# Mutating a minibinder against bacterial S-adenosylhomocysteine hydrolase

Target, a bacterial S-adenosylhomocysteine hydrolase (possibly one domain of it): MAVKRKRTLEQKICYRIKRAKESTFIPKDFSDLSGRDQVLRALRNLIAKNLIIRVGQGVYTRARISSISRRPVPEENLRAIAITALEKSGVTVLPTQYEREYNQGRTTQVPTGMVVGVNKRVKKKIGFNGRFIKYEKVSQPRTD

Starting binder, 64 residues: SEAEKETIKRLAEEKFDKNKKYYTEENKKQFREIIDNASKYSLDELDERLEKWFKQAKKEAAAR

The predicted pose of the binder on its target:
């Protein structure tokens, strides 16, 4: 017998998450499938199954099993997760001052990667197991 | 927790010992440094550093 489609909301969301190139999602990514409350309920079920991890309010990332710890861990580093989540929420991600200096060859020290430059103040806490992204508000309007 | 870090260290050392003949002396030194400095890492950092080390060491062994 062939099964041609996912039947439950949870199954539809799971399938979309598994096939996506990106690993980080917000509830709006599934608003075409159902209402917000139903989507959130489905996401909670997927978390309980260790298929995704909630890394912030309204921010979910695809889980994988660590080859060492055998625990569910994010597929991507926390900075990459935060950038995707912020951009989906309409926040522009920009190089920090330190990253600009590094990219311009004005310092040889590699940025640590736990600070994300943003165009406006961000209150969202994005973290995993006690580690949290920090934000640096970066001035615009440079277009060059 | 510290108990979870000890579990990860044990699992990593078991995997290391099983494949020890494939590692260079520089590989072994780097692995020992990760283990010796585990108290300085969070659980996730320890897990990530160990995973990256094994991936890199396997890649280097395959290239030889």
């Amino acid at each position: 017998m062939a099964v041609k489609r996912k039947r439950t909301l949870e199954q539809k969301i799971c399938y979309r998450i598994k096939r996506a190139k990106e690993s980080t999602f917000i509830p709006k990514d599934f608003s075409d499938l159902s209402g917000r409350d139903q989507v959130l309920r489905a996401l909670r079920n997927l978390i309980a199954k260790n298929l995704i991890i909630r890394v912030g309010q309204g921010v979910y990332t695809r889980a994988r099993i660590s080859s060492i710890s055998r625990r569910p861990v994010p597929e991507e580093n926390l900075r990459a997760i935060a950038i995707t989540a912020l951009e989906k929420s309409g926040v522009t991600v920009l190089p920090t001052q330190y990253e600009r200096e590094y990219n311009q060859g004005r310092t040889t020290q590699v940025p640590t990667g736990m600070v994300v430059g943003v165009n406006k103040r961000v209150k969202k806490k994005i973290g995993f197991n006690g580690r949290f992204i920090k934000y640096e508000k970066v001035s615009q309007p440079r277009t060059d | 927790s510290e108990a979870e870090k000890e579990t990860i260290k044990r699992l990593a050392e078991e995997k290391f010992d099983k494949n020890k003949k494939y590692y260079t002396e520089e590989n072994k030194k780097q692995f020992r440094e990760i283990i010796d400095n585990a108290s300085k890492y969070s659980l996730d950092e320890l897990d990530e550093r160990l995973e990256k080390w094994f991936k890199q060491a396997k890649k280097e062994a395959a290239a030889r």

The site spans two stretches of the target. One runs from R64 to V73, with strand residues flanking a loop of S67, I68 and S69. The other is a loop from F128 to R131. The binder meets them mainly with helix 3, while helix 1 lies beside target S69 and R71.

All structures and binding effects here are computed, not measured. Each mutant is made from, and compared with, the baseline: the best design so far.

## 1. D47→L and E51→T

D47→L with E51→T is predicted to bind far worse. In the starting helix 3, D47 hydrogen-bonds to target S66 and S69, while E51 forms a salt bridge with target R64 and hydrogen-bonds to target S67. The mutant cannot be placed reliably, plausibly because both carboxylates are gone. The starting design remains the baseline.

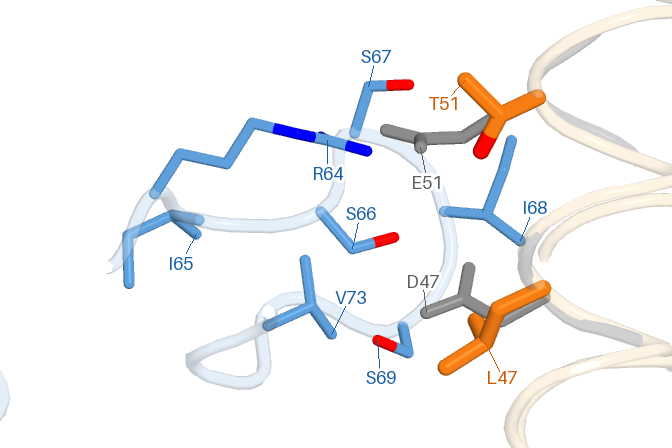
D47→L and E51→T laid onto the baseline pose, with old side chains gray, new ones orange, and target R64 to S69 and V73 blue. These views use one predicted model apiece and draw its polar contacts as dashes; the text counts only contacts that most of the models share.

## 2. L11→N and S42→A

With L11→N and S42→A, the design is predicted to bind better and becomes the baseline. In helix 1, L11 only grazes target I68, whereas the N11 amide hydrogen-bonds to its backbone. Loop residue A42 sits more firmly against target R131 than serine does, and binder D44 trades a hydrogen bond to target N129 for packing and a salt bridge with R131. Either mutation could be responsible.

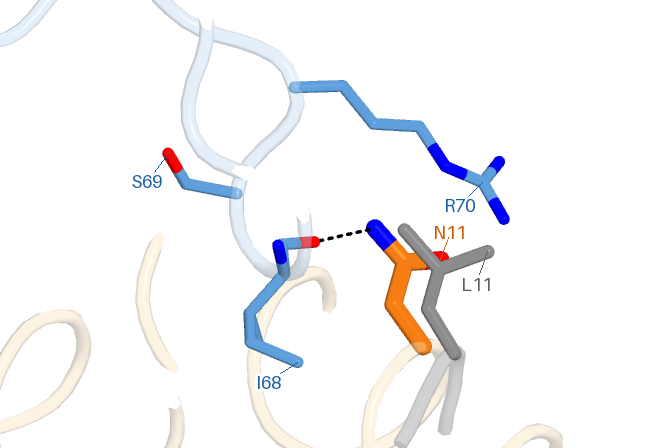
L11→N beside target I68, S69 and R70.

## 3. E4→L and D44→A

Combining E4→L and D44→A improves predicted binding, and both carry forward. In helix 1, L4 keeps the packing against target R71 without the salt bridge. In helix 3, A44 gives up the salt bridge to target R131, still nestles against F128, N129 and R131, and gains a backbone-to-backbone hydrogen bond with N129. Binder A42 shifts from target R131 to G130. Close fit may matter more here than charge pairing.

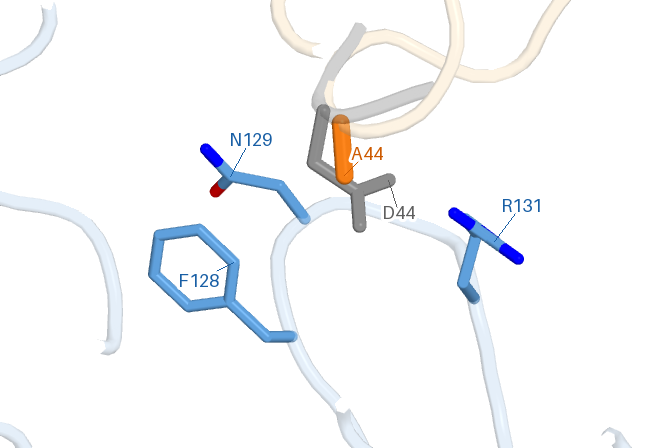
D44→A beside target F128, N129 and R131.

## 4. T7→E

T7→E is predicted to bind better and joins the baseline. T7, in helix 1, has no lasting target contact; E7 brushes target S69 and R71, while binder L4 loses its packing on R71. Attraction between glutamate and arginine is a plausible cause, though such light contact does not establish it.

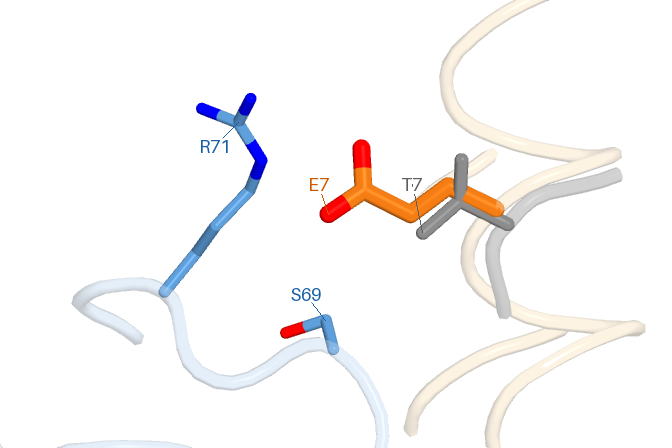
T7→E near target S69 and R71.

## 5. E13→K and R49→K

E13→K with R49→K leaves predicted binding about the same, so neither is kept. These positions, in helices 1 and 3, make no steady contact with the target before or after.

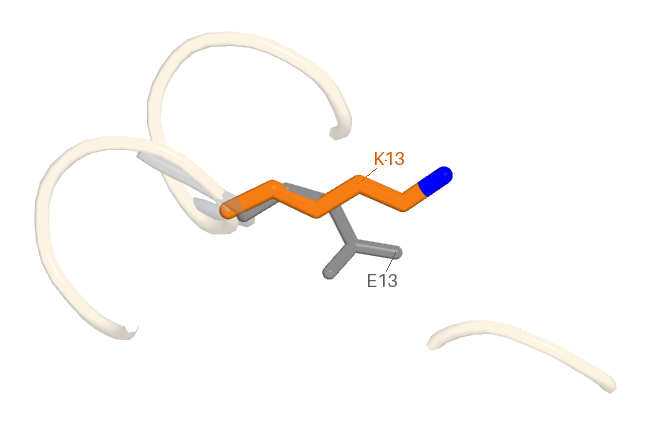
E13→K, with no target residue close enough to draw.

## 6. E51→Y

The E51→Y mutant is predicted to bind far worse and is dropped. E51 pairs with target R64, rests against S66 and I68, and hydrogen-bonds to the side chain and backbone of S67. With tyrosine, no dependable binding pose emerges. A bulky neutral ring probably cannot reproduce the carboxylate's network.

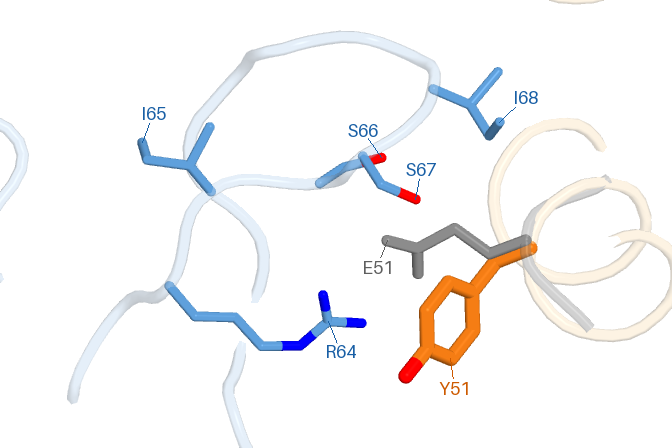
E51→Y laid onto the baseline pose, beside target R64 to I68.

## 7. N27→Q and L43→V

N27→Q and L43→V together are predicted to bind better, giving a new baseline. Position 27, in helix 2, stays off the interface. V43, in helix 3, keeps leucine's packing and backbone hydrogen bond with target N129. Binder L4 regains its contact with target R71, but contacts at the mutated positions do not explain the gain.

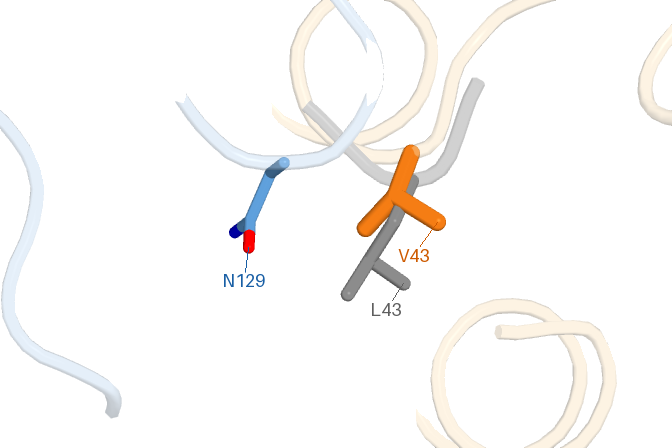
L43→V beside target N129.

## 8. Y23→F

Predicted binding is essentially unchanged by Y23→F, and the baseline stands. Neither ring at this loop position engages the target, so the hydroxyl appears dispensable.

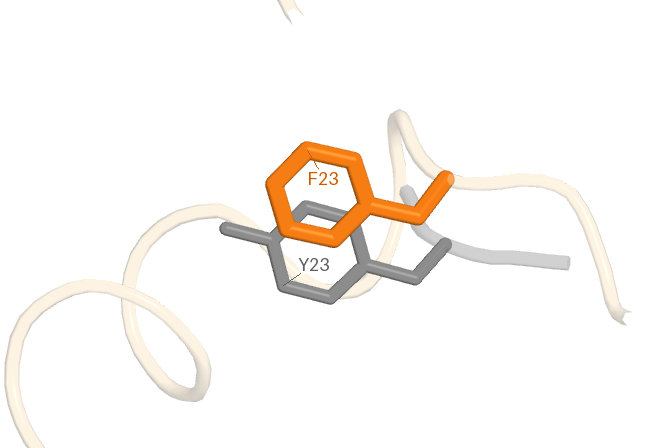
Y23→F, with no target residue in drawing range.

## 9. L4→A

With L4→A, the binder is predicted to bind far worse, so leucine stays. L4 lies against target R71, and alanine loses that contact. Arginine offers a hydrocarbon stem as well as a charge, and a methyl group is probably too short to reach it.

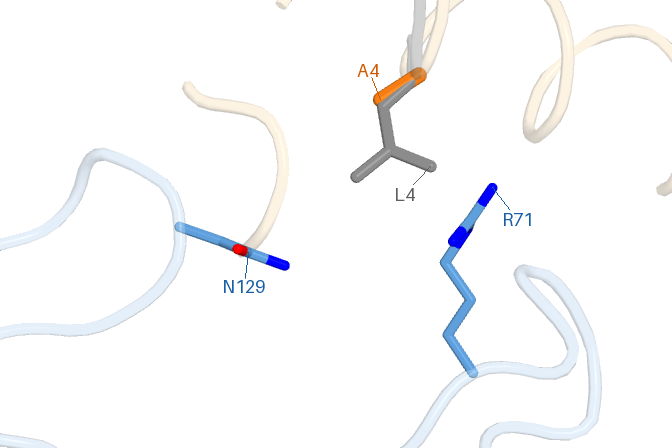
L4→A with target R71 and N129.

## 10. E48→L and L50→Y

E48→L plus L50→Y is predicted to bind much worse and is discarded. In helix 3, E48 forms a salt bridge with target R131, whereas L48 merely skims target R64. Y50 contacts target I68 as leucine does. The lost charge pair is a likely cost, though the larger ring may also fit poorly.

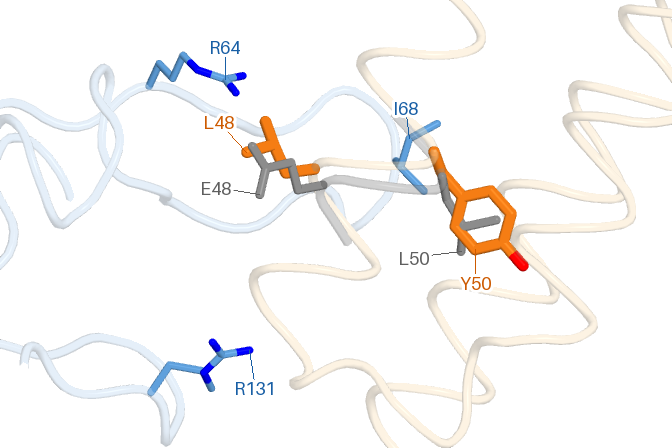
E48→L and L50→Y with target R64, I68 and R131.

## 11. D47→P and E51→S

Predicted binding falls steeply with D47→P and E51→S, and the baseline holds. D47 and E51 hydrogen-bond across the target serines S66, S67 and S69; the mutant has no trustworthy pose. Proline may distort helix 3, and serine lacks the reach and charge to pair with target R64.

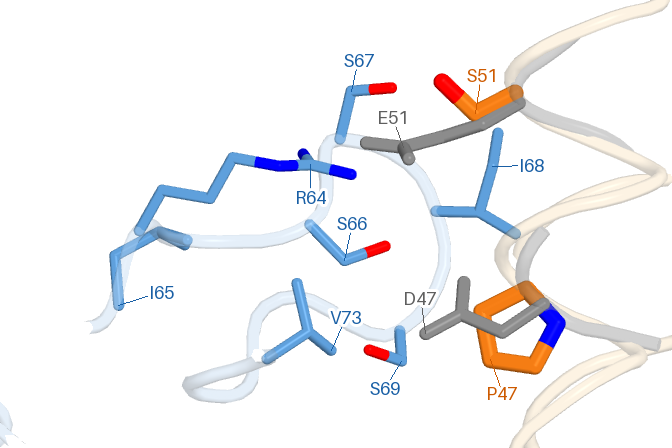
D47→P and E51→S laid onto the baseline pose, beside target R64 to S69 and V73.

## 12. E7→T and A44→E

The pair E7→T and A44→E is predicted to bind far worse and is not kept. In the current baseline, E7 forms a salt bridge with target R71, which threonine loses. E44 pairs with target R131 but leaves F128 and N129, and binder A42 and V43 also detach from that loop. Glutamate may be too long for this close approach, although either mutation could contribute.

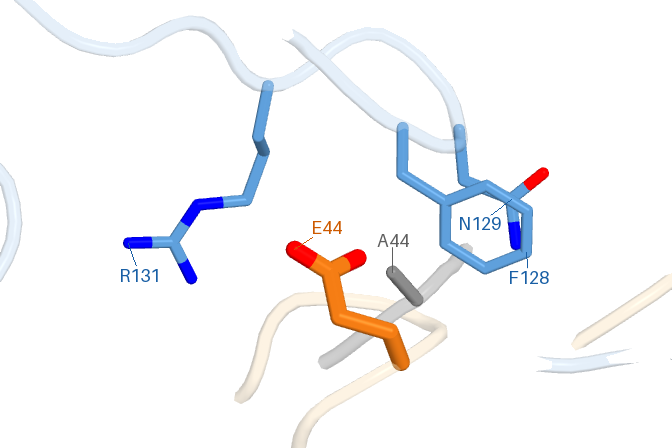
A44→E beside target F128, N129 and R131.

## 13. N11→L and A44→D

N11→L and A44→D, both reversions, are predicted to bind worse, leaving the baseline in place. L11 touches target S69 but cannot make asparagine's hydrogen bond to the I68 backbone. D44 retains alanine's contacts and adds a salt bridge to target R131, while binder E7 loses its own with target R71. The added charge pair apparently does not offset the losses along helix 1.

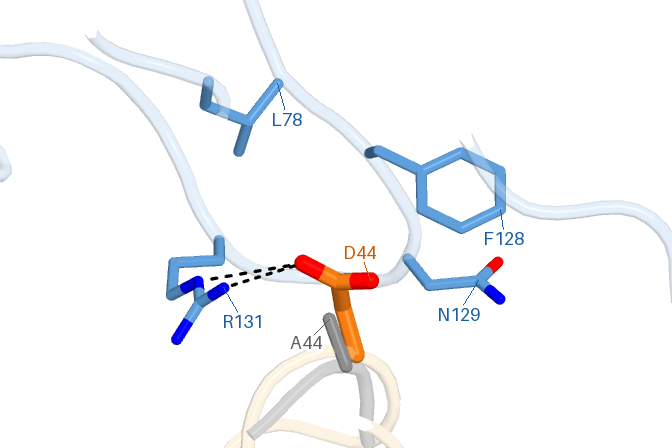
A44→D with target L78, F128, N129 and R131.

## 14. V43→S and D47→H

A mutant carrying V43→S and D47→H is predicted to bind far worse and is set aside. S43 loses valine's hold on target N129, and binder A42 and A44 lose contacts with the same loop. H47 still hydrogen-bonds to target S66 but only packs against S69, where aspartate hydrogen-bonds. New contacts from helix 1 to target S67 and I68 seem not to compensate.

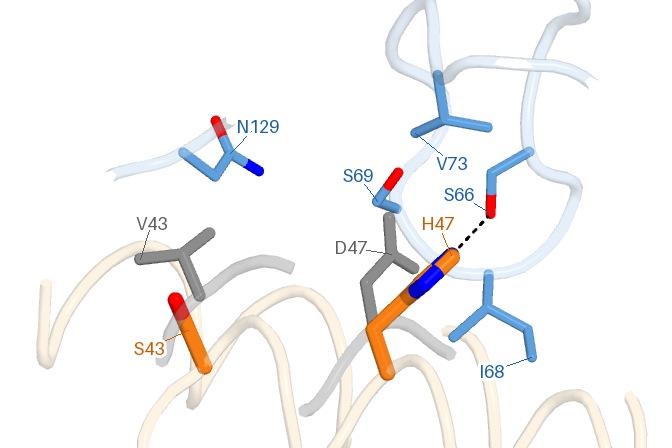
V43→S and D47→H with target S66, I68, S69, V73 and N129.

## 15. E13→L and A44→E

E13→L with A44→E makes predicted binding much worse, and neither carries forward. Position 13 remains off the interface. E44 keeps only alanine's contact with target F128, while binder A42 and V43 release target G130 and N129. The resemblance to mutant 12 suggests that glutamate pushes this loop away.

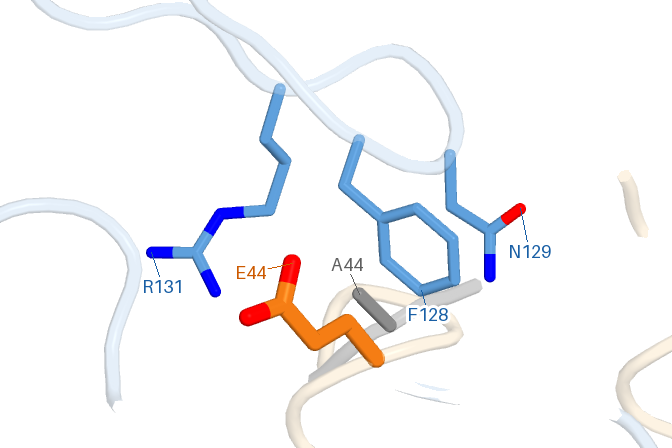
A44→E near target F128, N129 and R131.

## 16. R49→K

On its own, R49→K is predicted to bind about as well as the baseline, which is retained. The swap preserves the positive charge, and neither side chain steadily touches the target.

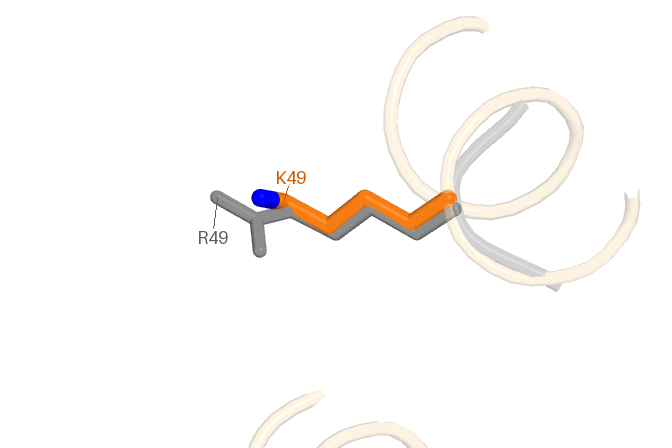
R49→K, with no target residue near enough to show.

## 17. E51→T

E51→T alone is predicted to bind far worse and is rejected. Threonine barely reaches target S66 and I68, losing the R64 salt bridge and the S67 hydrogen bonds. Binder D47 also loosens from target S69, and binder V43 loses its backbone bond to target N129. The long, charged E51 therefore seems to help seat the whole helix.

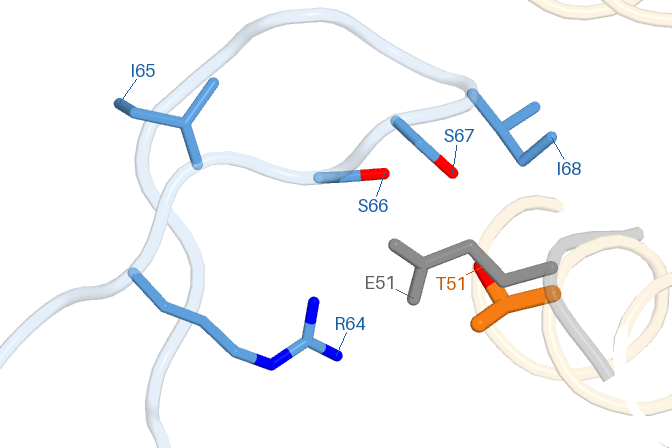
E51→T beside target R64 to I68.

## The final design

The best design is mutant 7: SEALKEEIKRNAEEKFDKNKKYYTEEQKKQFREIIDNASKYAVAELDERLEKWFKQAKKEAAAR

It carries E4→L, T7→E, L11→N, N27→Q, S42→A, L43→V and D44→A. It is predicted to bind far better than the start, with a confidently modelled interface.

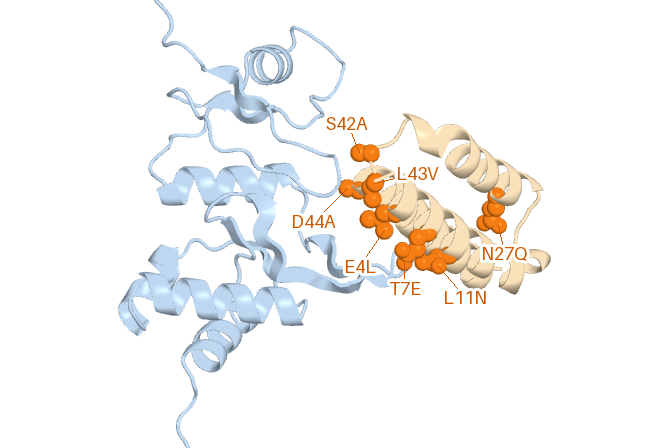
The final complex, with the target pale blue, the binder pale orange, and side chains that differ from the start as orange spheres.

## What this target wants

The predictions favor carboxylates on helix 3 facing the target's serines and arginines. The clearest case is E51, against target R64 and S67. D47 bonds to target S66 and S69, and E48 pairs with target R131, though both are tested only in double mutants. Hydrophobic L50 and F54 cover target I68.

At binder positions 42 to 44, the favored residues are compact and nonpolar: alanine, valine and alanine, with backbone hydrogen bonds to target N129. On helix 1, the predictions favor leucine at 4 and glutamate at 7 around target R71, and asparagine at 11 for the target I68 backbone, with binder I8 resting on target S69.

They disfavor tyrosine or threonine at 51 and alanine at 4. Paired mutations also argue against glutamate at 44 and against replacing D47. The substitutions E13→K, Y23→F and R49→K, away from the interface, make little predicted difference.